# Fitting a minibinder to a mycobacterial protein

The surface covered by this binder combines helices, short strands and loops, with hydrophobic patches lying among charged side chains. It belongs to a mycothiol-dependent maleylpyruvate isomerase metal-binding domain-containing protein from Mycobacteriaceae, and the sequence may represent just one domain. The binder has 63 residues and three helices.

Target sequence: MIDMTEACARTAALLRQVSDDQLTAATPCRDMDLGALIAHIGALAPAFEAAARKEFGPLTDTPPQLGERPEPGWRDSYSSRLTALGEAWRDPAAWEGMSRAGGVDFPAELGGMIALGEVVVHGWDVAVSAQLRYDVAQRELEILLPHVSAFAEDPVEGLFAAPVPVPQGAPLLARVLGLTGRDPGWAAE

Starting binder: MSEDEEFKEMVRRAREALGLPPDGPANSPALPYMIAKKMKALFPDNPKAQERADRILERLSRV

Here is the predicted structure of the unmutated complex.
């Protein structure tokens, strides 16, 4: 079981600091601008909340899509969705048995790990794209590191992002980002 | 066609079934697991695709 309430709150706080004129900014996710990435976060939160509650239906069965725009009022609604996501995974029952999101089944324990990765890594994508500080908890990175290390073991184009090497002794965040195919020094423009 | 080229084509089709551009990047940390699971569903009669996807899923399932 993983407590992701702090990660969810951190990403929610980042979303509230993004201005509307930044929504067209580039992100490390080269197929999404910042608005599309924010909409992706807004969609993943209720999907993984439903997965935690084992409430299977359109929220867990619909694959995500690119090119969406965040709806009016998204700062408040997406912050509430992220808070609810963190609370749902505090229930020990959320971590038991099988669950589903994005139209695929998985062991619930893995679903919680995947959700943490989505929140933490996309939280960094938002922060760097909006030129905001990203103050991630080291424990969250320690939990994610073994999971994302599997990304580099058999890189296949379109399935895994090619890992980005980081210097020996690099901070844990840089190591996690590199394994997910992100340049830790990425900057817009 | 080589086995690697065939596997990449199946990745493209799995991405398409998930609503993603077939030749796009794998930016979301959730995508490797979702794509591999979708591949198994799309190609149930391809034992090499099943075996390779299963190895990937096993590595990603270590929690």
């Amino acid at each position: 079981m993983i407590d992701m309430t702090e990660a969810c709150a951190r990403t929610a706080a980042l979303l509230r600091q993004v201005s509307d004129d930044q929504l067209t900014a580039a992100t490390p996710c080269r197929d999404m601008d910042l608005g599309a990435l924010i909409a992706h976060i807004g969609a993943l939160a209720p999907a993984f909340e439903a997965a935690a509650r084992k409430e299977f239906g359109p929220l867990t069965d619909t694959p995500p899509q690119l090119g969406e725009r965040p709806e009016p009022g998204w700062r408040d609604s997406y912050s509430s969705r992220l808070t609810a996501l963190g609370e749902a995974w505090r229930d020990p029952a959320a971590w038991e048995g099988m669950s589903r999101a994005g139209g695929v089944d998985f062991p619930a324990e893995l679903g919680g790990m995947i959700a943490l990765g989505e929140v933490v890594v996309h939280g960094w994508d938002v922060a760097v794209s909006a030129q905001l500080r990203y103050d991630v908890a080291q424990r969250e990175l320690e939990i994610l590191l073994p999971h994302v290390s599997a990304f580099a073991e058999d890189p296949v184009e379109g399935l895994f992002a090619a890992p980005v090497p980081v210097p020996q002794g690099a901070p844990l965040l840089a190591r996690v980002l590199g394994l997910t195919g992100r340049d830790p020094g990425w900057a817009a423009e | 066609m080589s086995e690697d080229e065939e596997f990449k084509e199946m990745v493209r089709r799995a991405r398409e079934a998930l609503g993603l551009p077939p030749d796009g990047p794998a930016n979301s940390p959730a995508l490797p697991y979702m794509i591999a699971k979708k591949m198994k569903a799309l190609f149930p009669d391809n034992p090499k695709a099943q075996e390779r996807a299963d190895r990937i899923l096993e590595r990603l399932s270590r929690v």

All structures and outcomes here are computed predictions, with no affinity measurements behind them. Each trial alters the incumbent, the best design so far, and its substitutions carry forward only if the variant displaces it. Substitutions are always in the binder.

## Trial 1

Q: What follows from Lys8→Tyr in helix 1 and Tyr33→Ile in helix 2?

A: The variant ranks far worse, and no reliable bound structure emerges. Lys8 forms a salt bridge with target Glu157, which tyrosine cannot reproduce. Tyr33 rests against target Phe106, Leu110 and Ile114, a hydrophobic patch that the shorter isoleucine may cover poorly. Either change could be responsible.

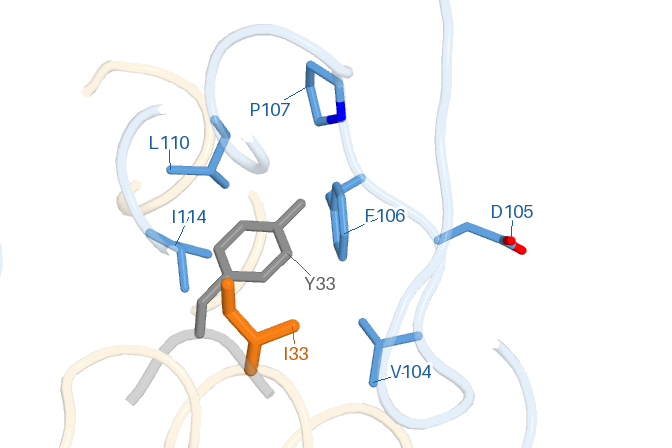
Tyr33→Ile near target Phe106, Leu110 and Ile114, with the old side chain gray, the new one orange and target residues blue. Here and below, any dashes link polar atoms that lie close in one sampled model; the description keeps to bonds found in a majority of the models.

## Trial 2

Q: How does the binder fare with Ala26→Tyr in the loop before helix 2, plus Tyr33→Arg and Lys37→Leu?

A: It scores far below the incumbent, and its placement is uncertain. Tyrosine may crowd the spot where Ala26 meets target Leu159 and Phe160, while arginine brings charge to Tyr33's hydrophobic patch. Leucine also replaces a lysine that touches target Val104 and hydrogen-bonds to the Asp105 backbone.

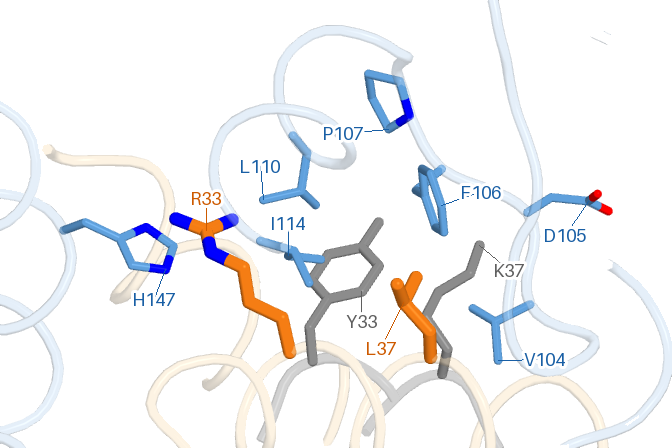
Tyr33→Arg and Lys37→Leu near target Val104, Asp105, Phe106 and Leu110.

## Trial 3

Q: What do Asn27→Tyr, Ser28→Asp and Ala30→Phe do where the loop enters helix 2?

A: Predicted affinity rises, and this becomes the incumbent. Ala30 meets only target Glu118, whereas Phe30 also reaches Phe48, Ala101, Val104, Phe106 and Ile114, apparently filling a hydrophobic pocket. Tyr27 keeps asparagine's contacts with target Cys29 and Arg182 and adds Arg30, Ala161 and Gly181.

Asp28 trades serine's hydrogen bond to target Glu118 for one to His40, leaving its negative charge near that glutamate. The rings plausibly outweigh this repulsion, though no substitution is tested alone.

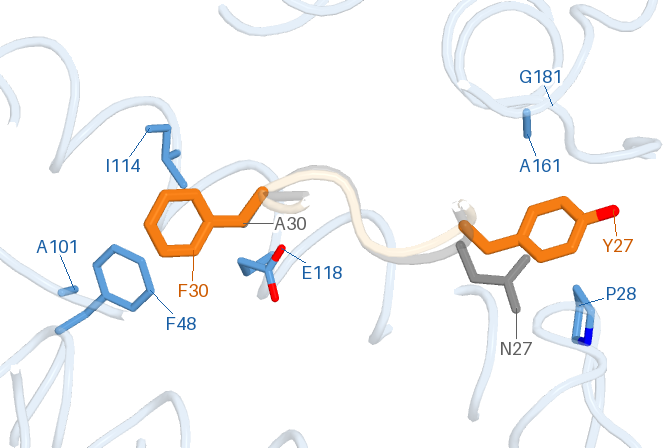
Asn27→Tyr and Ala30→Phe with target Phe48, Ala101, Ile114, Glu118, Ala161 and Gly181.

## Trial 4

Q: What comes of Leu18→Ile in helix 1, Leu20→Asn in the loop and Ile56→Leu in helix 3?

A: The design underperforms in silico. Leu18 and Leu20 lie against target Pro63 and Leu66 respectively, which their replacements only graze. Position 56 changes partners from target Phe160 to Leu159. Looser hydrophobic packing may explain the decline.

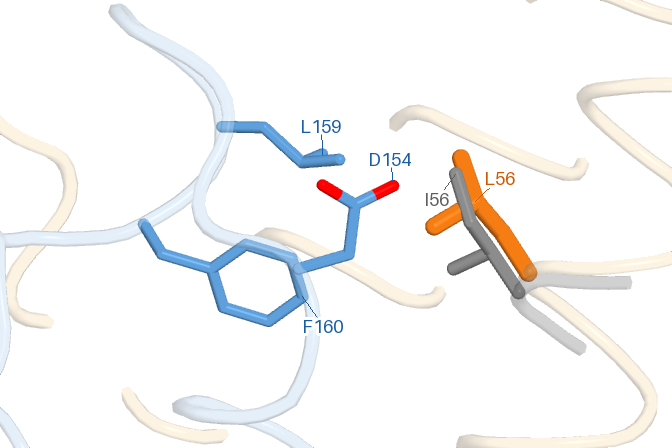
Ile56→Leu beside target Asp154, Leu159 and Phe160.

## Trial 5

Q: How does the loop respond to Tyr27→Val and Asp28→His?

A: Predicted affinity falls sharply. Val27 retains target Cys29 and the backbone hydrogen bond to Arg182 but loses Arg30, Ala161 and Gly181. His28 removes the acidic charge, touches target Met32 and His40, and hydrogen-bonds to His122. Those gains apparently fail to offset the missing ring and the loss of binder Ala26's backbone bond to target Ala161.

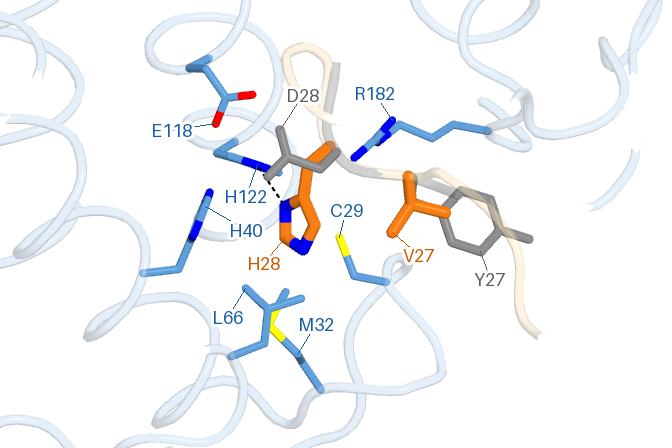
Tyr27→Val and Asp28→His among target Cys29, Met32, His40, His122 and Arg182.

## Trial 6

Q: What happens with Lys8→Asp, Tyr33→Leu and Arg59→Tyr, one in each helix?

A: The result is a far poorer predicted binder, with no dependable docking arrangement. In this incumbent Lys8 only brushes target Val156. The other changes seem costlier: leucine cannot make Tyr33's hydrogen bond to the target Asp105 backbone, and tyrosine cannot replace Arg59's salt bridge with target Glu153.

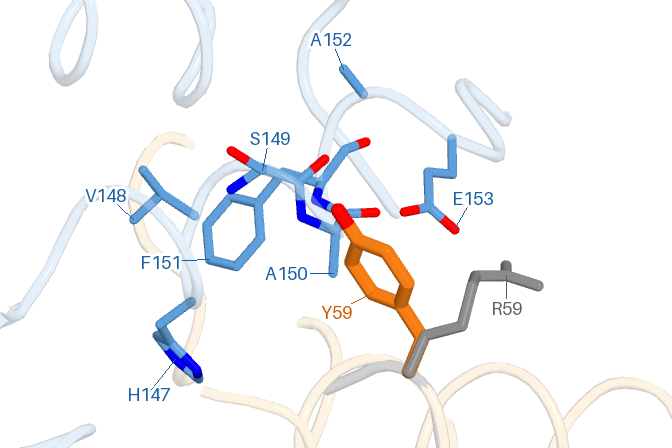
Arg59→Tyr near target Ala150, Phe151 and Glu153, with the variant laid onto the earlier design's pose.

## Trial 7

Q: Where do Ala26→His, Tyr33→Ile and the helix 3 substitution Leu60→Phe leave the design?

A: It ranks far worse. Ile33 reaches only target Val104, giving up tyrosine's contacts with Phe106 and Leu110 and its bond to Asp105. Phe60 still meets target Phe151 but loses the backbone hydrogen bond to His147. His26 keeps most of alanine's contacts, so the damage more likely lies at 33 or 60.

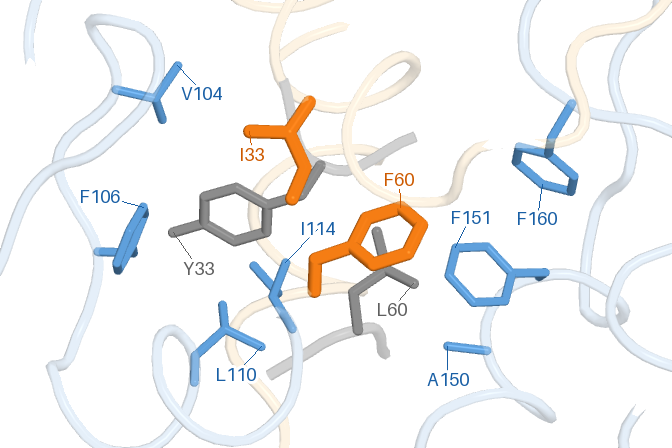
Leu60→Phe and Tyr33→Ile with target Val104, Phe106, Leu110 and Phe151.

## Trial 8

Q: What is the effect of Pro29→Phe in the loop, with Leu31→Trp and Met34→Lys in helix 2?

A: The variant scores below the incumbent. Phe29 gains neighbours, including target Leu144, His147 and Val148, but leaves Val121 and His122 and lacks proline's rigidity. Trp31, like leucine, hardly engages the target. Lys34 loses methionine's fit against target Pro64 and Gly102. A longer list of contacts at one position need not improve the whole design.

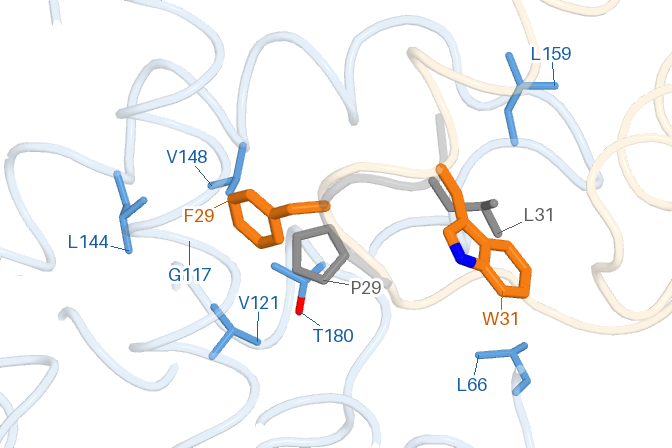
Pro29→Phe and Leu31→Trp with target Leu66, Gly117, Val121, Leu144 and Val148.

## Trial 9

Q: What results from Ala26→Ser and Asp28→Val in the loop?

A: This pair outperforms the incumbent in silico and carries forward. Ser26 preserves alanine's contacts with target Leu159, Phe160 and Ala161 and adds a hydrogen bond to the Leu159 backbone. Val28 rests against target His40 instead of hydrogen-bonding to it, and puts no negative charge beside Glu118. The added bond, the relieved repulsion or both could account for the gain.

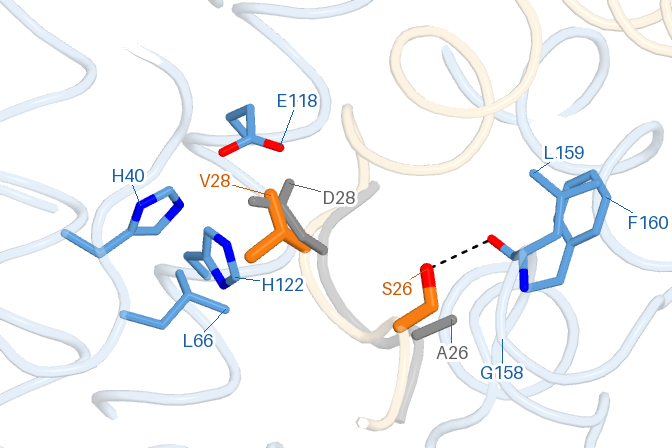
Ala26→Ser and Asp28→Val near target His40, Glu118, Leu159 and Phe160.

## Trial 10

Q: How do Pro32→Gly and Tyr33→Thr in helix 2 fare alongside Arg59→Leu?

A: Predicted affinity falls steeply, and the binder cannot be placed with confidence. Glycine removes the ring that Pro32 sets against target Phe151, Leu159 and Phe160. Threonine is probably too short to span Tyr33's patch, and leucine cannot form a salt bridge with target Glu153. Their separate costs are unknown.

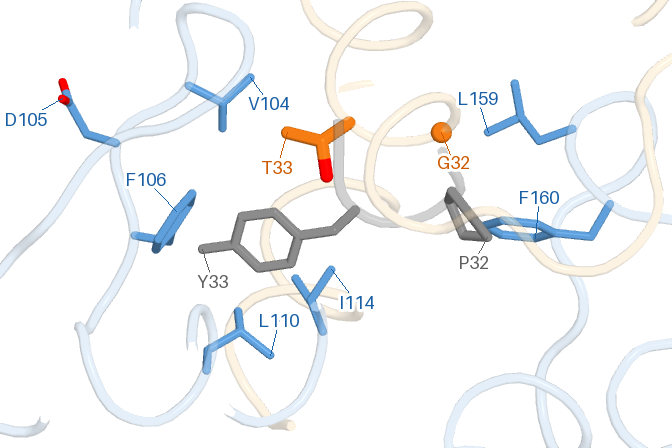
Tyr33→Thr and Pro32→Gly with target Val104, Phe106, Leu110, Leu159 and Phe160.

## Trial 11

Q: What about Tyr27→Asn, Pro32→Ile and, near the C-terminus, Arg62→Tyr?

A: The design ranks far worse. Asn27 bonds to the target Pro28 backbone and stays with Arg182, but gives up Cys29, Arg30 and Ala161. Ile32 keeps proline's partners, and position 62 has little contact before or after. The binder also shifts, with its Val11 and Arg15 leaving target Gly158, so the harm may extend beyond the substituted sites.

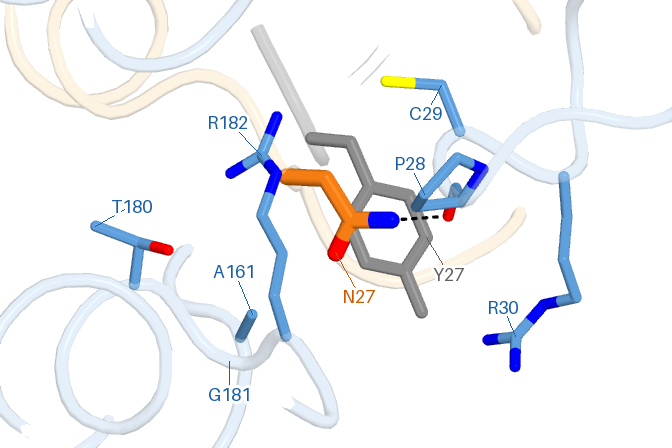
Tyr27→Asn near target Pro28, Cys29, Arg30, Ala161 and Arg182.

## Trial 12

Q: What happens when Tyr27→Asn is paired with Phe30→Gly?

A: The variant underperforms by a wide margin in silico. Both rings' broad contacts disappear: Asn27 merely skims target Thr180, and Gly30 skims Ile114. Binder Ser26 and Tyr33 also lose hydrogen bonds to the target backbone, suggesting that the rings help seat their neighbours.

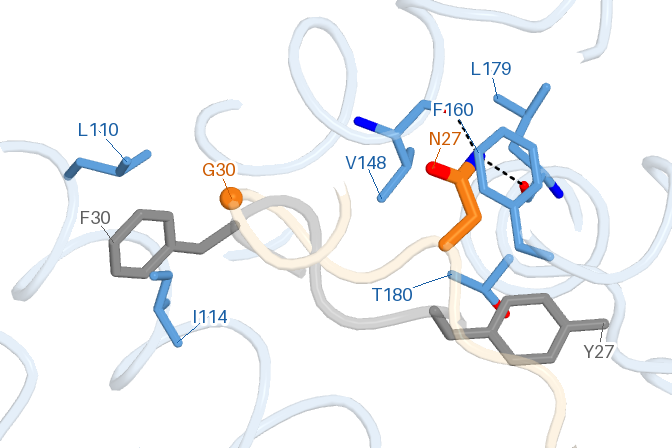
Tyr27→Asn and Phe30→Gly with target Leu110, Ile114, Phe160 and Thr180, the old binder laid onto the new pose.

## Trial 13

Q: How does the design respond to Pro29→Val, Ile35→Met in helix 2 and Leu60→Val?

A: It scores far below the incumbent and yields no trustworthy complex. Pro29 sits against target Gly117, Glu118, Val121 and His122, Ile35 against Leu159, and Leu60 against His147, Ala150 and Phe151. All the replacements remain hydrophobic, so shape or backbone preference probably matters, though the culprit is unclear.

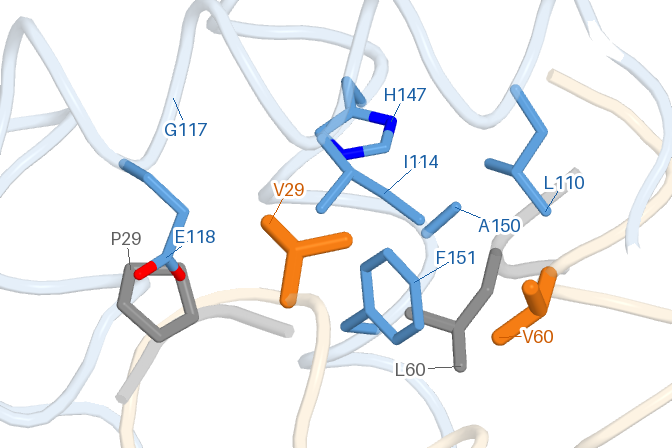
Pro29→Val and Leu60→Val near target Gly117, Glu118, His147, Ala150 and Phe151.

## Trial 14

Q: What do Phe30→Val and Leu31→Gly do at the start of helix 2?

A: They make a much poorer predicted binder. Val30 keeps the backbone hydrogen bond to target Glu118 but none of phenylalanine's pocket contacts. Leu31 has only a glancing contact with target Pro64 to lose. The emptied pocket is the likelier cause, although glycine may also destabilize the helix.

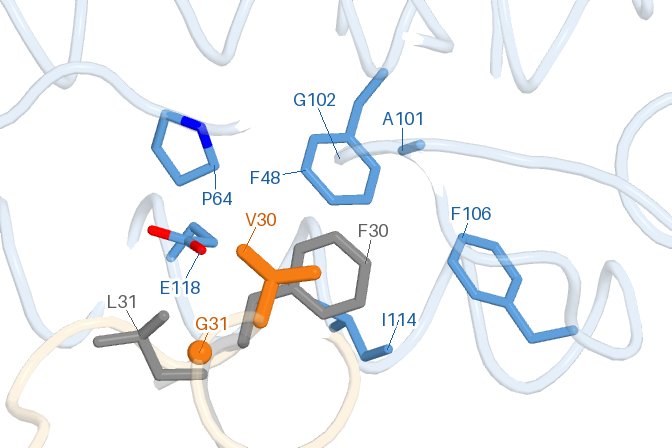
Phe30→Val and Leu31→Gly with target Phe48, Pro64, Ala101, Phe106 and Ile114.

## Trial 15

Q: What follows from Ala36→Leu in helix 2, Arg52→Lys in helix 3 and Val63→Gln at the C-terminus?

A: Predicted affinity falls. Leu36 engages target Leu159 more fully than alanine, but Lys52 fails to keep arginine's salt bridge with target Asp154. Gln63 loses a faint contact with target Met113. Arginine's reach may matter as well as its charge.

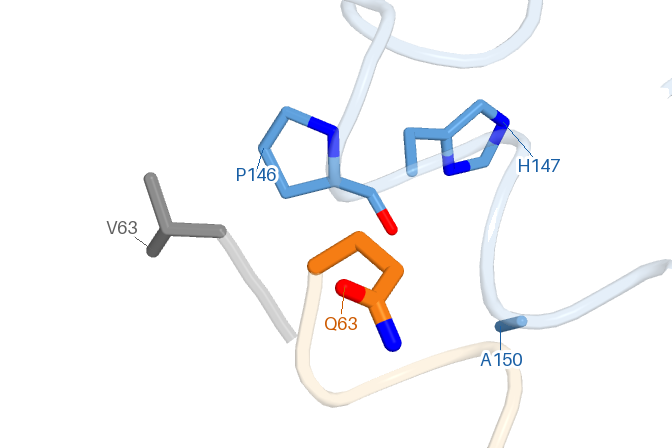
Val63→Gln near target Pro146, His147 and Ala150.

## Trial 16

Q: How does the binder fare with Leu18→Tyr, Tyr27→Gly and Met34→Phe?

A: It ranks worse. Tyr18 adds contact with target Pro64 and a hydrogen bond to the Gly102 backbone, but Gly27 keeps only its backbone bond to target Arg182. Phe34 leaves target Pro63 and Pro64 for Ala101, Val104 and Phe106, while binder Phe30 loses target Phe48 and Ala101. The two phenylalanines may compete for space, compounding the loss of Tyr27.

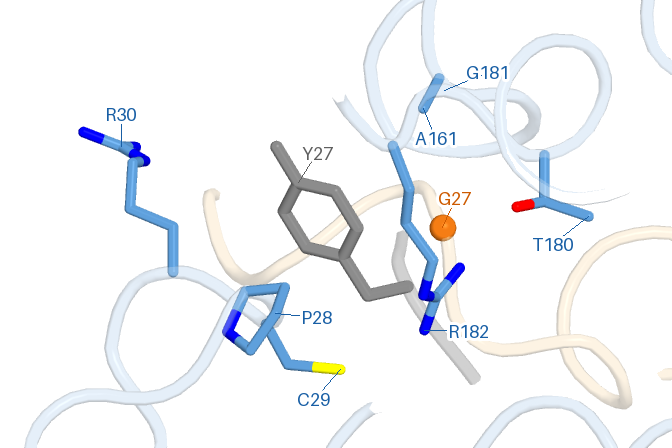
Tyr27→Gly beside target Cys29, Arg30, Ala161 and Arg182.

## What this target wants from a binder

The best design comes from trial 9 and differs from the start by Ala26→Ser, Asn27→Tyr, Ser28→Val and Ala30→Phe. It ranks far better than the starting binder, with a confidently predicted interface.

Final binder: MSEDEEFKEMVRRAREALGLPPDGPSYVPFLPYMIAKKMKALFPDNPKAQERADRILERLSRV

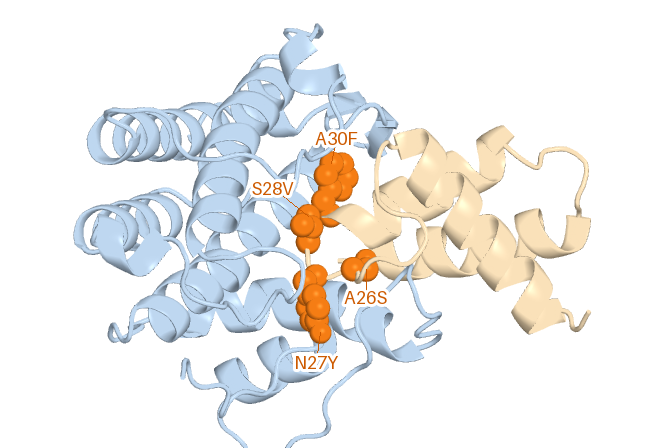
The whole final complex, with the target pale blue, the binder pale orange and side chains that differ from the start as orange spheres.

The predictions favor an interface centred on binder positions 26–33. They prefer aromatic side chains at three sites: Phe30 in the pocket around target Phe48, Phe106 and Ile114; Tyr27 against target Cys29, Arg30 and Arg182; and Tyr33 across target Val104, Phe106 and Leu110, bonding to the Asp105 backbone. Position 26 appears to suit a small hydrogen-bond donor, and 28 a compact, uncharged residue. The prolines at 29 and 32 seem worth retaining.

Around this core, the favored design keeps hydrophobic Leu18, Leu20, Met34, Ile35, Ile56 and Leu60, while Arg52 and Arg59 pair with target Asp154 and Glu153.

The predictions argue against replacing the three aromatic rings, placing an acid near target Glu118, or assuming that similar side chains are interchangeable. Because every trial combines substitutions, each preference for a single position remains an inference.